Target: SH3 domain-containing protein from unclassified Leptolyngbya, MGQAVGGQRVSVDLNSINRVSGRSVDFTYYLGNDERYSQANCGNGTWTTFEDGVVHSPQSATTAEMIRLVCNGGYSNASEATYEGTHEITWVVSEPPSNVRVRPNGAVQCSIRSVQAVNVYGWEGAWAITDACGSRGYIHEGQLEAFD
Starting binder: SAEVIVSVEGGKTVIIRLILPSEEMIFKLPVNASPRMMYMFLRIFYKVLRKNGFSPEEAERYRREAERMVKRERAKQ

Structure prediction before any mutation:
């Protein structure tokens, strides 16, 4: 059984946290004794319980903290990519325009036209996995500067 | 010459527009950006000015102006 996180009746199995893509993280939580197998959408802070397909949004500080915890985890599984960094590394698009693509070297999903920070969830070769276009996409490392 | 316009979008994002004779560069940083993040963005701002032919003195003057404008806009929030 995992550790309790936040409120009285919500707990998360920290060993169940498994990142399946840049913004999708599998996890198990308990509402009292009721076990919920779920996938978080870290791009919008929701999660879907597998049993019924229902999408949930945080309704309390406790469930908001649950999703923040889950979305910061799962990187030890190298299924998508591995990067060396702390949670304090800021990735910045420093010389826009910079294309974000649906796959490495694939079609353009959107183009970032301003100097701005972007979330980086992992790497696939030279391609950072990001949600800068609102969904999972890929931006080349040459478009980013790291700031720690 | 250049023009610097600073505004806040949605109460969360500081927008810096650097308007140059031939292009416009837009910078977006959180209204609660750390001092180090602000320094990084202002360094990039300075470099853009230098790339566009401004002297070190001119680029630094615009950089300081942008910093002052950002601080003023953040204080309104």
């Amino acid at each position: 059984m995992g550790q309790a996180v936040g409120g009285q009746r919500v707990s998360v199995d920290l060993n169940s946290i498994n990142r399946v893509s840049g913004r999708s993280v599998d996890f198990t939580y308990y509402l009292g004794n009721d076990e919920r197998y779920s996938q978080a959408n870290c791009g919008n802070g929701t999660w879907t319980t597998f049993e019924d397909g229902v999408v949930h949004s945080p309704q309390s500080a406790t469930t908001a903290e649950m999703i923040r915890l889950v979305c910061n985890g799962g990187y030890s599984n190298a299924s998508e990519a591995t990067y060396e960094g702390t949670h304090e590394i800021t990735w910045v698009v420093s010389e826009p325009p910079s294309n974000v693509r649906v796959r490495p070297n694939g079609a353009v999903q959107c183009s970032i036209r301003s100097v701005q920070a972007v979330n980086v969830y992992g790497w696939e070769g030279a391609w950072a996995i990001t949600d800068a276009c609102g969904s999972r996409g890929y931006i080349h490392e040459g478009q980013l500067e790291a700031f720690d | 010459s250049a023009e610097v316009i600073v505004s806040v979008e949605g109460g969360k994002t500081v927008i810096i527009r650097l308007i140059l004779p031939s292009e416009e560069m837009i910078f977006k940083l959180p209204v609660n950006a750390s001092p180090r993040m602000m320094y990084m963005f202002l360094r990039i701002f300075y470099k853009v000015l230098r790339k566009n032919g401004f002297s070190p003195e001119e680029a630094e003057r615009y950089r300081r102006e942008a910093e002052r404008m950002v601080k003023r806009e953040r204080a309104k929030q």

Nobody has measured binding here: both the structures and the effects described below are computed by a structure prediction model.

### Variant 1: K28E + F41Y

Q: The starting design is the current lead. Its Lys28, on strand 3, lies against target Ser114, and its backbone hydrogen-bonds with the backbone of target Val115. Its Phe41, on helix 1, rests on target Val92, Val115 and Gln116. What happens when Lys28 becomes Glu and Phe41 becomes Tyr?

A: The variant is expected to bind about as well as the current lead, which stays in place. Glu28 keeps the old contacts and adds a hydrogen bond to Ser114. Tyr41 also keeps its neighbors, and its side chain gains a hydrogen bond to the backbone of target Ala117. The likely reason for so little change is that both new side chains preserve what the old ones did.

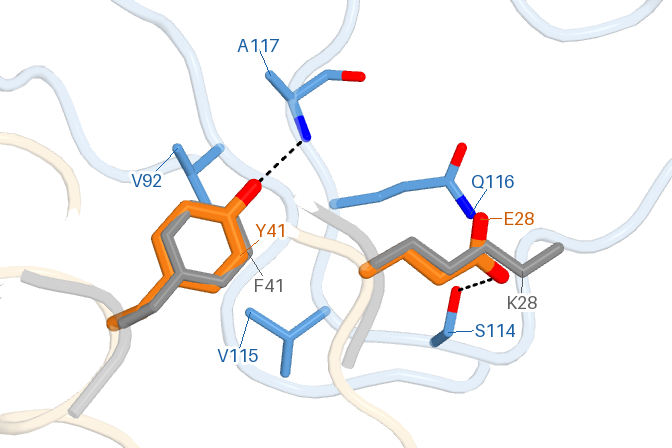
K28E and F41Y near target Val92, Ser114, Val115, Gln116 and Ala117, with the old side chains in gray, the new ones in orange and the target's residues in blue. These views use one predicted model apiece and draw its polar contacts as dashes; a bond that most other predictions lack is treated as absent in the text.

### Variant 2: M37F

Q: Met37 sits on helix 1 and makes only slight contact with target Thr90. What does a Phe do in its place?

A: This variant is expected to be a weaker binder, so the current lead keeps Met37. The model does not place the altered binder reliably, so there are no trustworthy new contacts to read. The cause stays open.

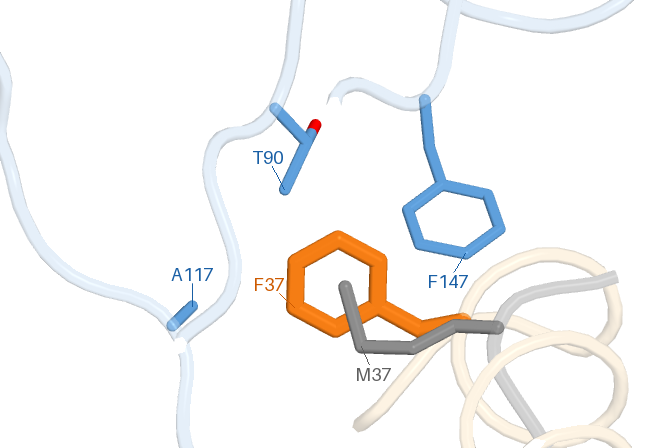
M37F, with target Thr90, Ala117 and Phe147 drawn.

### Variant 3: M40F

Q: Met40, also on helix 1, lies against target Val92 and Phe147. What changes when it becomes Phe?

A: A far stronger binder is expected, and M40F is carried forward into the current lead. Phe40 still covers Val92 and Phe147 and now reaches target Glu145 as well. The binder's Met37, unchanged, also comes to rest on Phe147. A plausible reason is that the larger aromatic side chain fills more of this mostly hydrophobic patch.

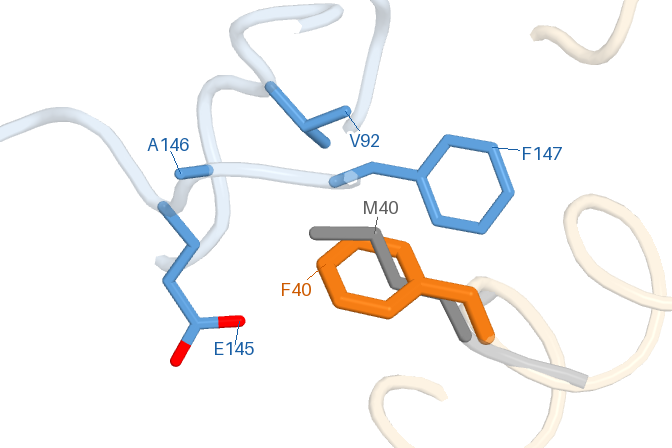
M40F beside target Val92, Glu145, Ala146 and Phe147, with the old binder laid onto the new pose.

### Variant 4: F41L

Q: Phe41 of the current lead touches target Val92, Val115 and Gln116. Leu is hydrophobic too, but smaller and without a ring. How does it fare here?

A: It is expected to be a far weaker binder, and Phe41 stays. Leu41 only grazes Val92 and Val115 and loses Gln116. Elsewhere, the binder's Arg36 forms a salt bridge with target Asp26, which evidently does not make up the difference. The loss probably reflects the smaller side chain covering less of the target.

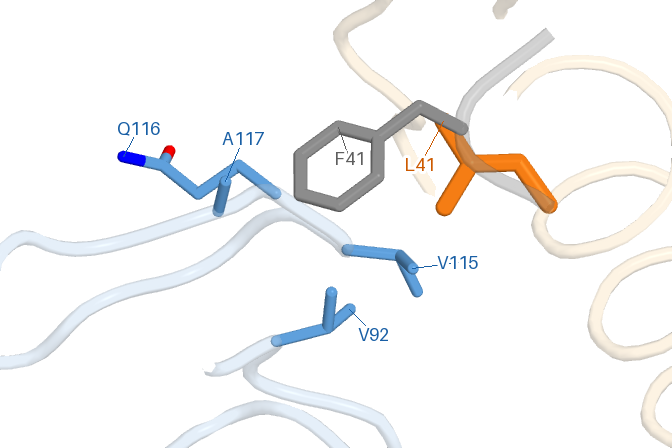
F41L, with target Val92, Val115, Gln116 and Ala117 drawn.

### Variant 5: F27K + Y39V

Q: Phe27, on strand 3, rests on target Val115. Tyr39, on helix 1, has no lasting contact with the target. What follows if they become Lys and Val?

A: The prediction is a far weaker binder, and neither edit is kept. The model offers no dependable placement, so the new contacts cannot be described. Putting a charged Lys where a hydrophobic ring met Val115 is a likely problem, though the two edits were made together and their effects cannot be separated.

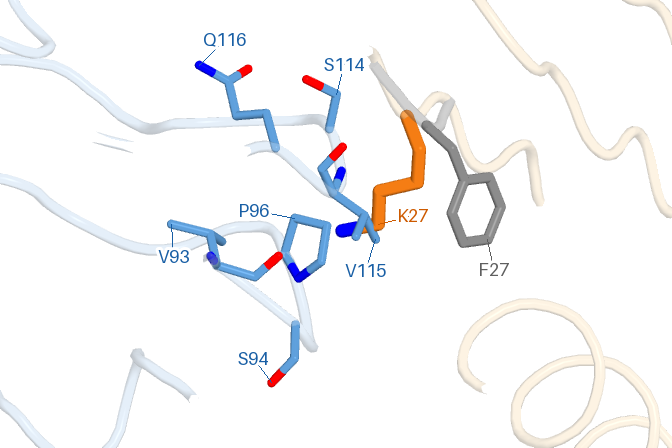
F27K laid onto the earlier design's pose, near target Val93, Ser94, Pro96, Ser114, Val115 and Gln116.

### Variant 6: R36M + I44S

Q: On helix 1, Arg36 lies against target Phe147, and its side chain hydrogen-bonds to the backbone of target Asp148. Further along, Ile44 touches target Ser94 and Val115. What is the effect of Met at 36 and Ser at 44?

A: Far weaker binding is expected, and the current lead is unchanged. Again the model gives no pose worth trusting. Met cannot supply Arg's hydrogen bond, and Ser is smaller and more polar than Ile, so either edit could be costly. This variant does not show which one matters more.

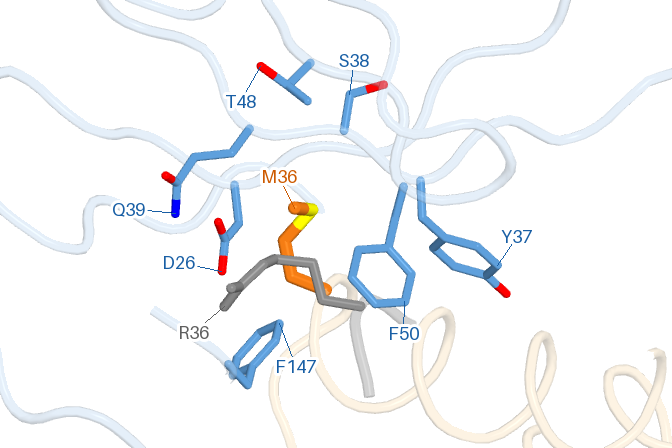
R36M, with target Asp26, Tyr37, Ser38, Gln39, Thr48, Phe50 and Phe147 drawn.

### Variant 7: M37I

Q: Since M40F was adopted, Met37 touches both target Thr90 and Phe147. Ile is another hydrophobic residue, but branched. Does it serve as well?

A: No: the variant is expected to be a much weaker binder, and Met37 remains. The model has no reliable pose for Ile37, so the contacts do not explain the drop. As the only edit, though, it suggests that being hydrophobic is not enough at this position and that the side chain's shape matters too.

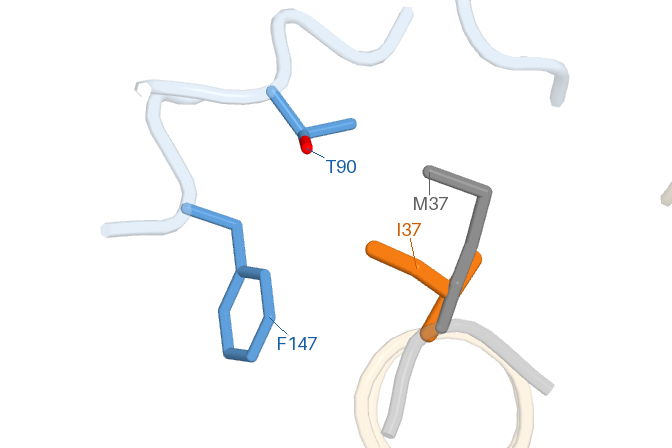
M37I, with target Thr90 and Phe147 drawn.

### Variant 8: F41V + K71R

Q: Phe41 still covers target Val92, Val115 and Gln116. Lys71, on helix 2, has no steady contact with the target. What do Val at 41 and Arg at 71 do together?

A: The pair is expected to give a far weaker binder, so both edits are dropped. Val41 holds no lasting contact with the target. Arg71, by contrast, gains a salt bridge with target Glu35, along with a hydrogen bond to target Tyr37 and contact with its side chain. Val's small size is the likely weakness, and the new contacts at 71 do not appear to compensate.

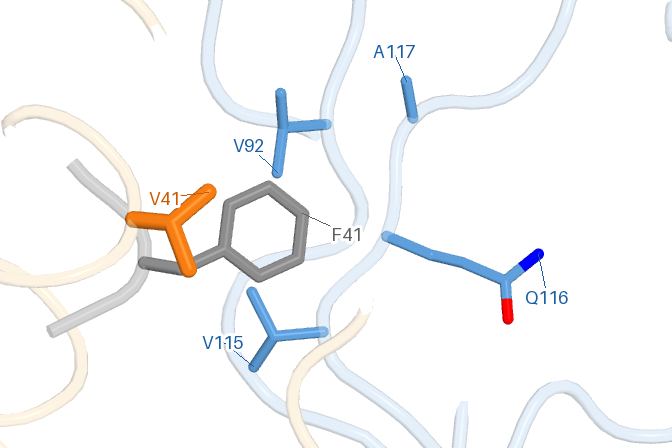
F41V, with target Val92, Val115, Gln116 and Ala117 drawn.

### Variant 9: M25V + F41Y

Q: Met25, on strand 3, lies against target Pro96, while Phe41 keeps its usual neighbors, target Val92, Val115 and Gln116. What is the result of Val at 25 and Tyr at 41?

A: Little change is expected in binding, and the current lead stands. Val25 has only light contact with Pro96 and Val115. Tyr41 keeps Val92 and Val115, loses Gln116, and its side chain hydrogen-bonds to the backbone of target Ala117. Elsewhere, the binder's Met38 and Lys71 meet target Tyr37, and its Lys47 forms a salt bridge with target Glu145. Gains and losses may roughly cancel.

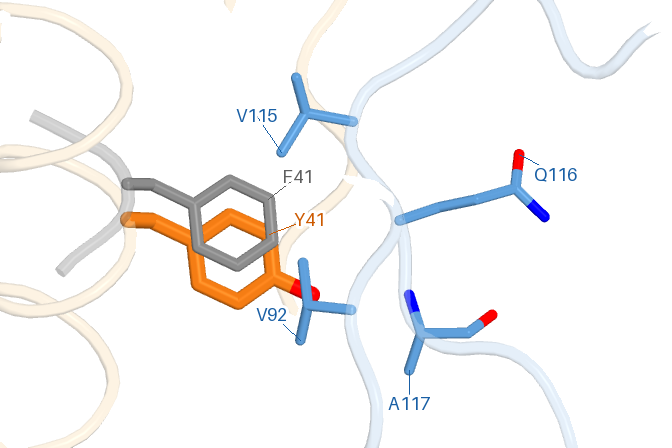
F41Y, with target Val92, Val115, Gln116 and Ala117 drawn.

### Variant 10: M25F + I26Q + M37E

Q: Three contact positions change at once. Met25 touches target Pro96. Ile26, its neighbor on strand 3, touches target Ser114 and shares a backbone-to-backbone hydrogen bond with target Val115. Met37 touches target Thr90 and Phe147. What do Phe, Gln and Glu do in their places?

A: Binding is expected to be far weaker, and none of the edits is adopted. Phe25 loses its steady contact with the target, Gln26 keeps only the backbone hydrogen bond, and Glu37 keeps Phe147 but loses Thr90. A charged Glu beside hydrophobic Phe147 is a likely mismatch, but the blame cannot be divided among the three.

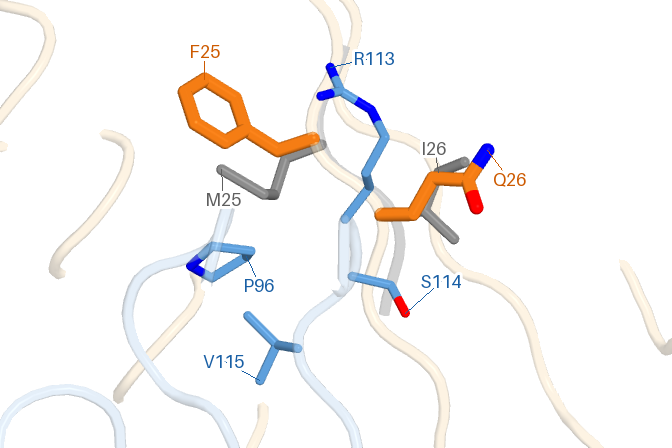
I26Q and M25F, with target Pro96, Arg113, Ser114 and Val115 drawn.

### Variant 11: G10N + K28E + M37F

Q: Gly10 is in a loop away from the target. Lys28 touches target Ser114 and shares a backbone hydrogen bond with target Val115, and Met37 rests on target Thr90 and Phe147. What happens with Asn, Glu and Phe at these positions?

A: This variant is expected to be a stronger binder and becomes the current lead, with all three edits. Asn10 still has no steady contact with the target. Glu28 keeps Lys28's contacts and adds a hydrogen bond to Ser114. Phe37 covers Thr90, Phe147 and now target Val92, while the binder's Lys47 gains a salt bridge with target Glu145. The wider hydrophobic contact at 37 may help, but no single edit can claim the gain. M37F looked unfavorable alone, before Phe40 was present.

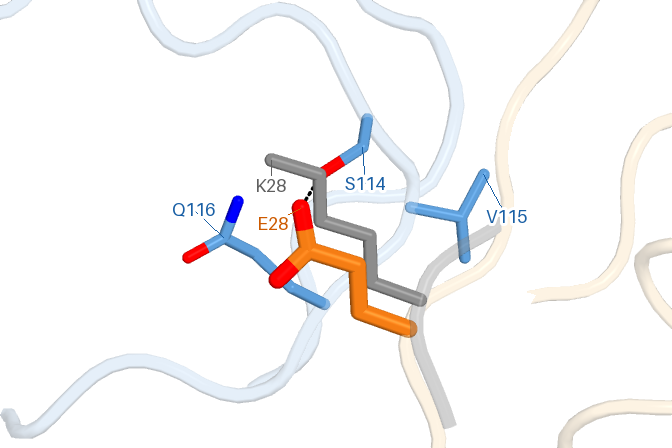
K28E, with target Ser114, Val115 and Gln116 drawn.

### Variant 12: M25G + M38L + F41Y

Q: Met25 rests on target Pro96, and Phe41 on target Val92, Val115 and Gln116. Met38, on helix 1, has no steady contact. What is the outcome with Gly, Leu and Tyr?

A: A far weaker binder is expected, and the current lead is kept. The whole pose shifts, leaving none of the three new residues with a lasting contact. Gly has no side chain to cover Pro96, which may contribute. Tyr41 leaves binding about level in variants 1 and 9, so it is not an obvious culprit.

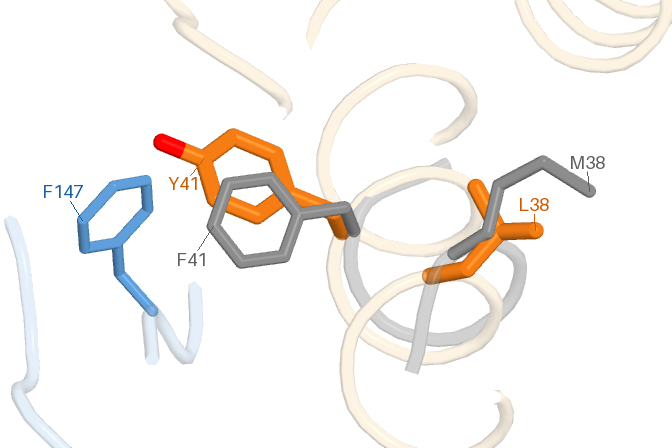
F41Y and M38L near target Phe147, with the old binder laid onto the new pose.

### Variant 13: V31I + F41Y

Q: Val31 lies in a loop without steady contact to the target, while Phe41 covers target Val92, Val115 and Gln116. How do Ile and Tyr compare?

A: The two designs are expected to bind about equally well, so the current lead remains. Ile31 also stays clear of the target. Tyr41 keeps Val92 and Val115 but not Gln116, and its side chain hydrogen-bonds to the backbone of target Ala117. That polar gain may offset the lost contact.

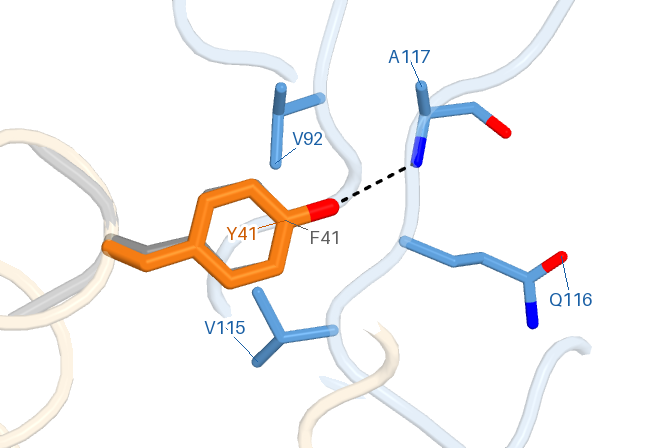
F41Y, with target Val92, Val115, Gln116 and Ala117 drawn.

### Variant 14: I26Q + F27W + E28T

Q: Three neighbors on strand 3 change. Ile26 touches target Ser114, Phe27 touches target Val115, and Glu28 both touches and hydrogen-bonds to Ser114. Residues 26 and 28 also share backbone hydrogen bonds with Val115. What do Gln, Trp and Thr do?

A: The variant is expected to be much weaker, and the strand stays as it was. Gln26 and Trp27 keep their old contacts, but Thr28 keeps only its backbone hydrogen bond. The binder's Arg43 gains a salt bridge with target Glu145. Losing Glu28's grip on Ser114 may matter, yet the contacts do not fully explain so large a drop.

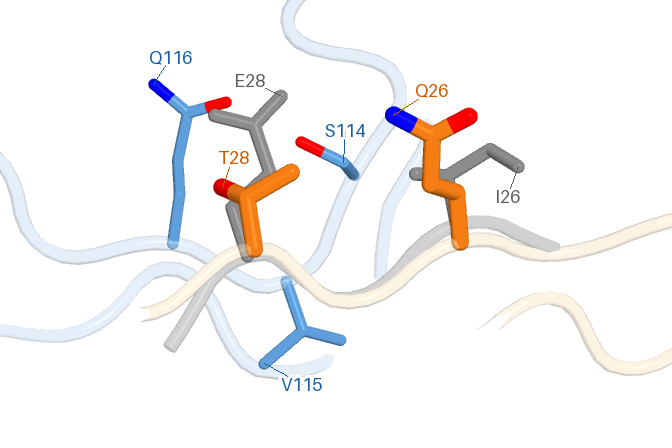
E28T and I26Q, with target Ser114, Val115 and Gln116 drawn.

### Variant 15: F27E + K47L

Q: Phe27 rests on target Val115, and Lys47, on helix 1, forms a salt bridge with target Glu145. What follows when they become Glu and Leu?

A: Much weaker binding is predicted, and both edits are left out. The model cannot settle on a pose. Glu27 would put a charge where a hydrophobic ring sat, and Leu47 cannot form the salt bridge. Either could hurt, and they are not tested apart.

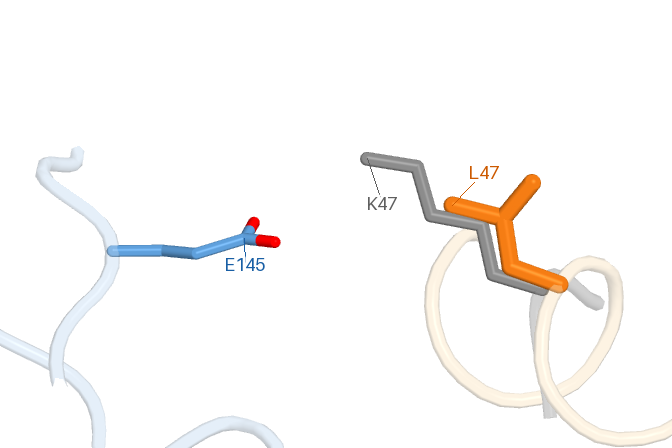
K47L laid onto the earlier design's pose, with target Glu145 drawn.

### Variant 16: R43Q + N52H

Q: Arg43 and Asn52 both lie on helix 1, and neither has steady contact with the target. What do Gln and His do there?

A: A stronger binder is expected, and both edits enter the current lead. Neither new residue makes a lasting contact with the target, so the contacts do not explain the gain, nor do they show which edit brings it.

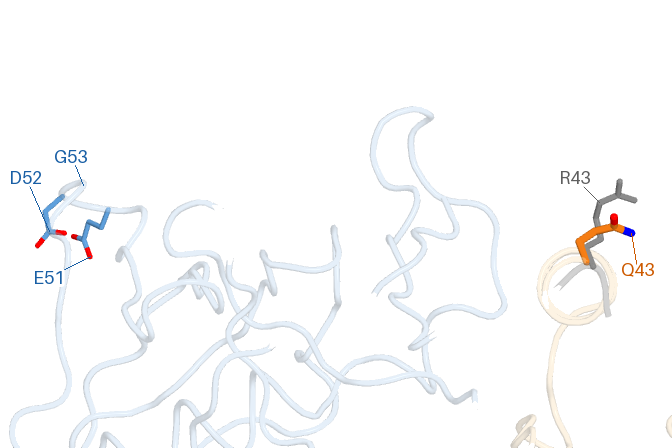
R43Q, with target Glu51, Asp52 and Gly53 drawn.

### Variant 17: F40L + F41H + I44M

Q: Three helix 1 residues change. Phe40 covers target Val92, Glu145, Ala146 and Phe147; Phe41 covers Val92 and Val115; Ile44 covers Val92, Ser94, Val115 and Glu145. What is the effect of Leu, His and Met?

A: This variant is expected to be a far weaker binder, and the current lead is retained. No reliable pose emerges. Replacing two Phe side chains with a smaller Leu and a more polar His probably costs hydrophobic contact, though the share of each edit is unknown.

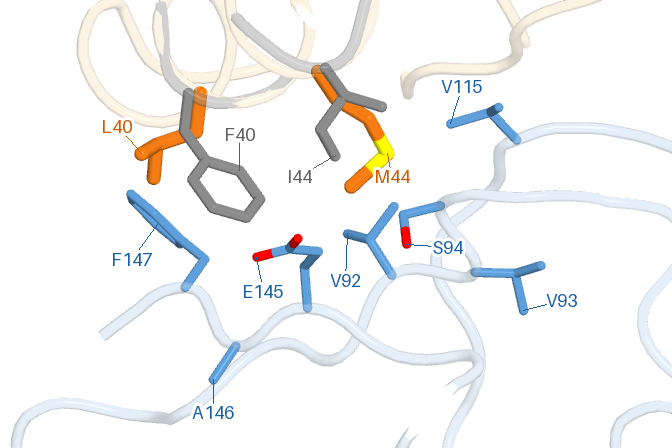
I44M and F40L laid onto the earlier design's pose, near target Val92, Val93, Ser94, Val115, Glu145, Ala146 and Phe147.

### What this target wants from a binder

The best design overall is the lead set by variant 16. It carries G10N, K28E, M37F, M40F, R43Q and N52H, and is expected to be a far stronger binder than the starting design.

Final binder: SAEVIVSVENGKTVIIRLILPSEEMIFELPVNASPRFMYFFLQIFYKVLRKHGFSPEEAERYRREAERMVKRERAKQ

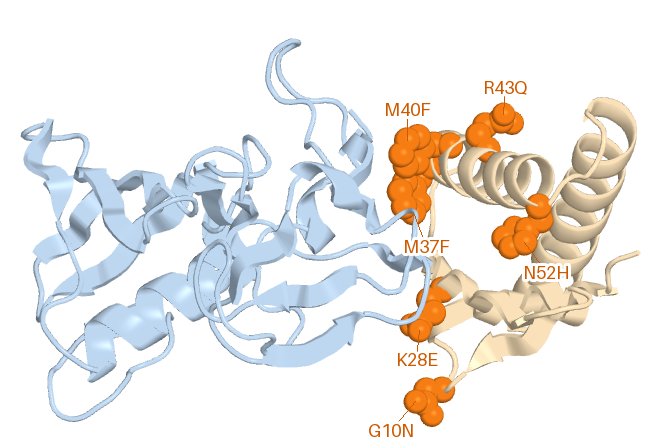
The whole final complex, with the target in pale blue, the binder in pale orange and the side chains that differ from the start as orange spheres.

The predictions favor a hydrophobic face on helix 1. Position 40 gives the clearest lesson: Phe in place of Met, tested alone, brings a large predicted gain over target Val92, Glu145 and Phe147. Position 41 favors a large aromatic side chain. Phe and Tyr come out about level in three pairings, while Leu alone fails badly, and Val and His appear only in failing combinations.

Position 37 depends on its surroundings. Ile alone is strongly disfavored; Phe is unfavorable beside Met40 but belongs to a successful combination beside Phe40. At 44, Ile covers Val92 and Val115, and the variants with Ser or Met there do poorly, always alongside other edits. Arg36 is best kept for its contact with Phe147, though its replacement was never tested alone.

On strand 3, Phe27 against Val115 looks worth keeping: the variants with Lys, Glu or Trp all fall far behind, each with other edits. Glu28 suits Ser114 through its hydrogen bond, though its own contribution is not isolated. Position 25 seems to accept Met or Val against Pro96, while the combinations with Gly or Phe fail. Ile26 is the safer choice over Gln, which appears only in failing triples.

The things to avoid, then, are small side chains at 41 and charged ones at 27. New salt bridges at the edge do not rescue a damaged hydrophobic core in these predictions. Finally, the gain from R43Q + N52H is a reminder that some predicted improvements have no visible explanation at the interface.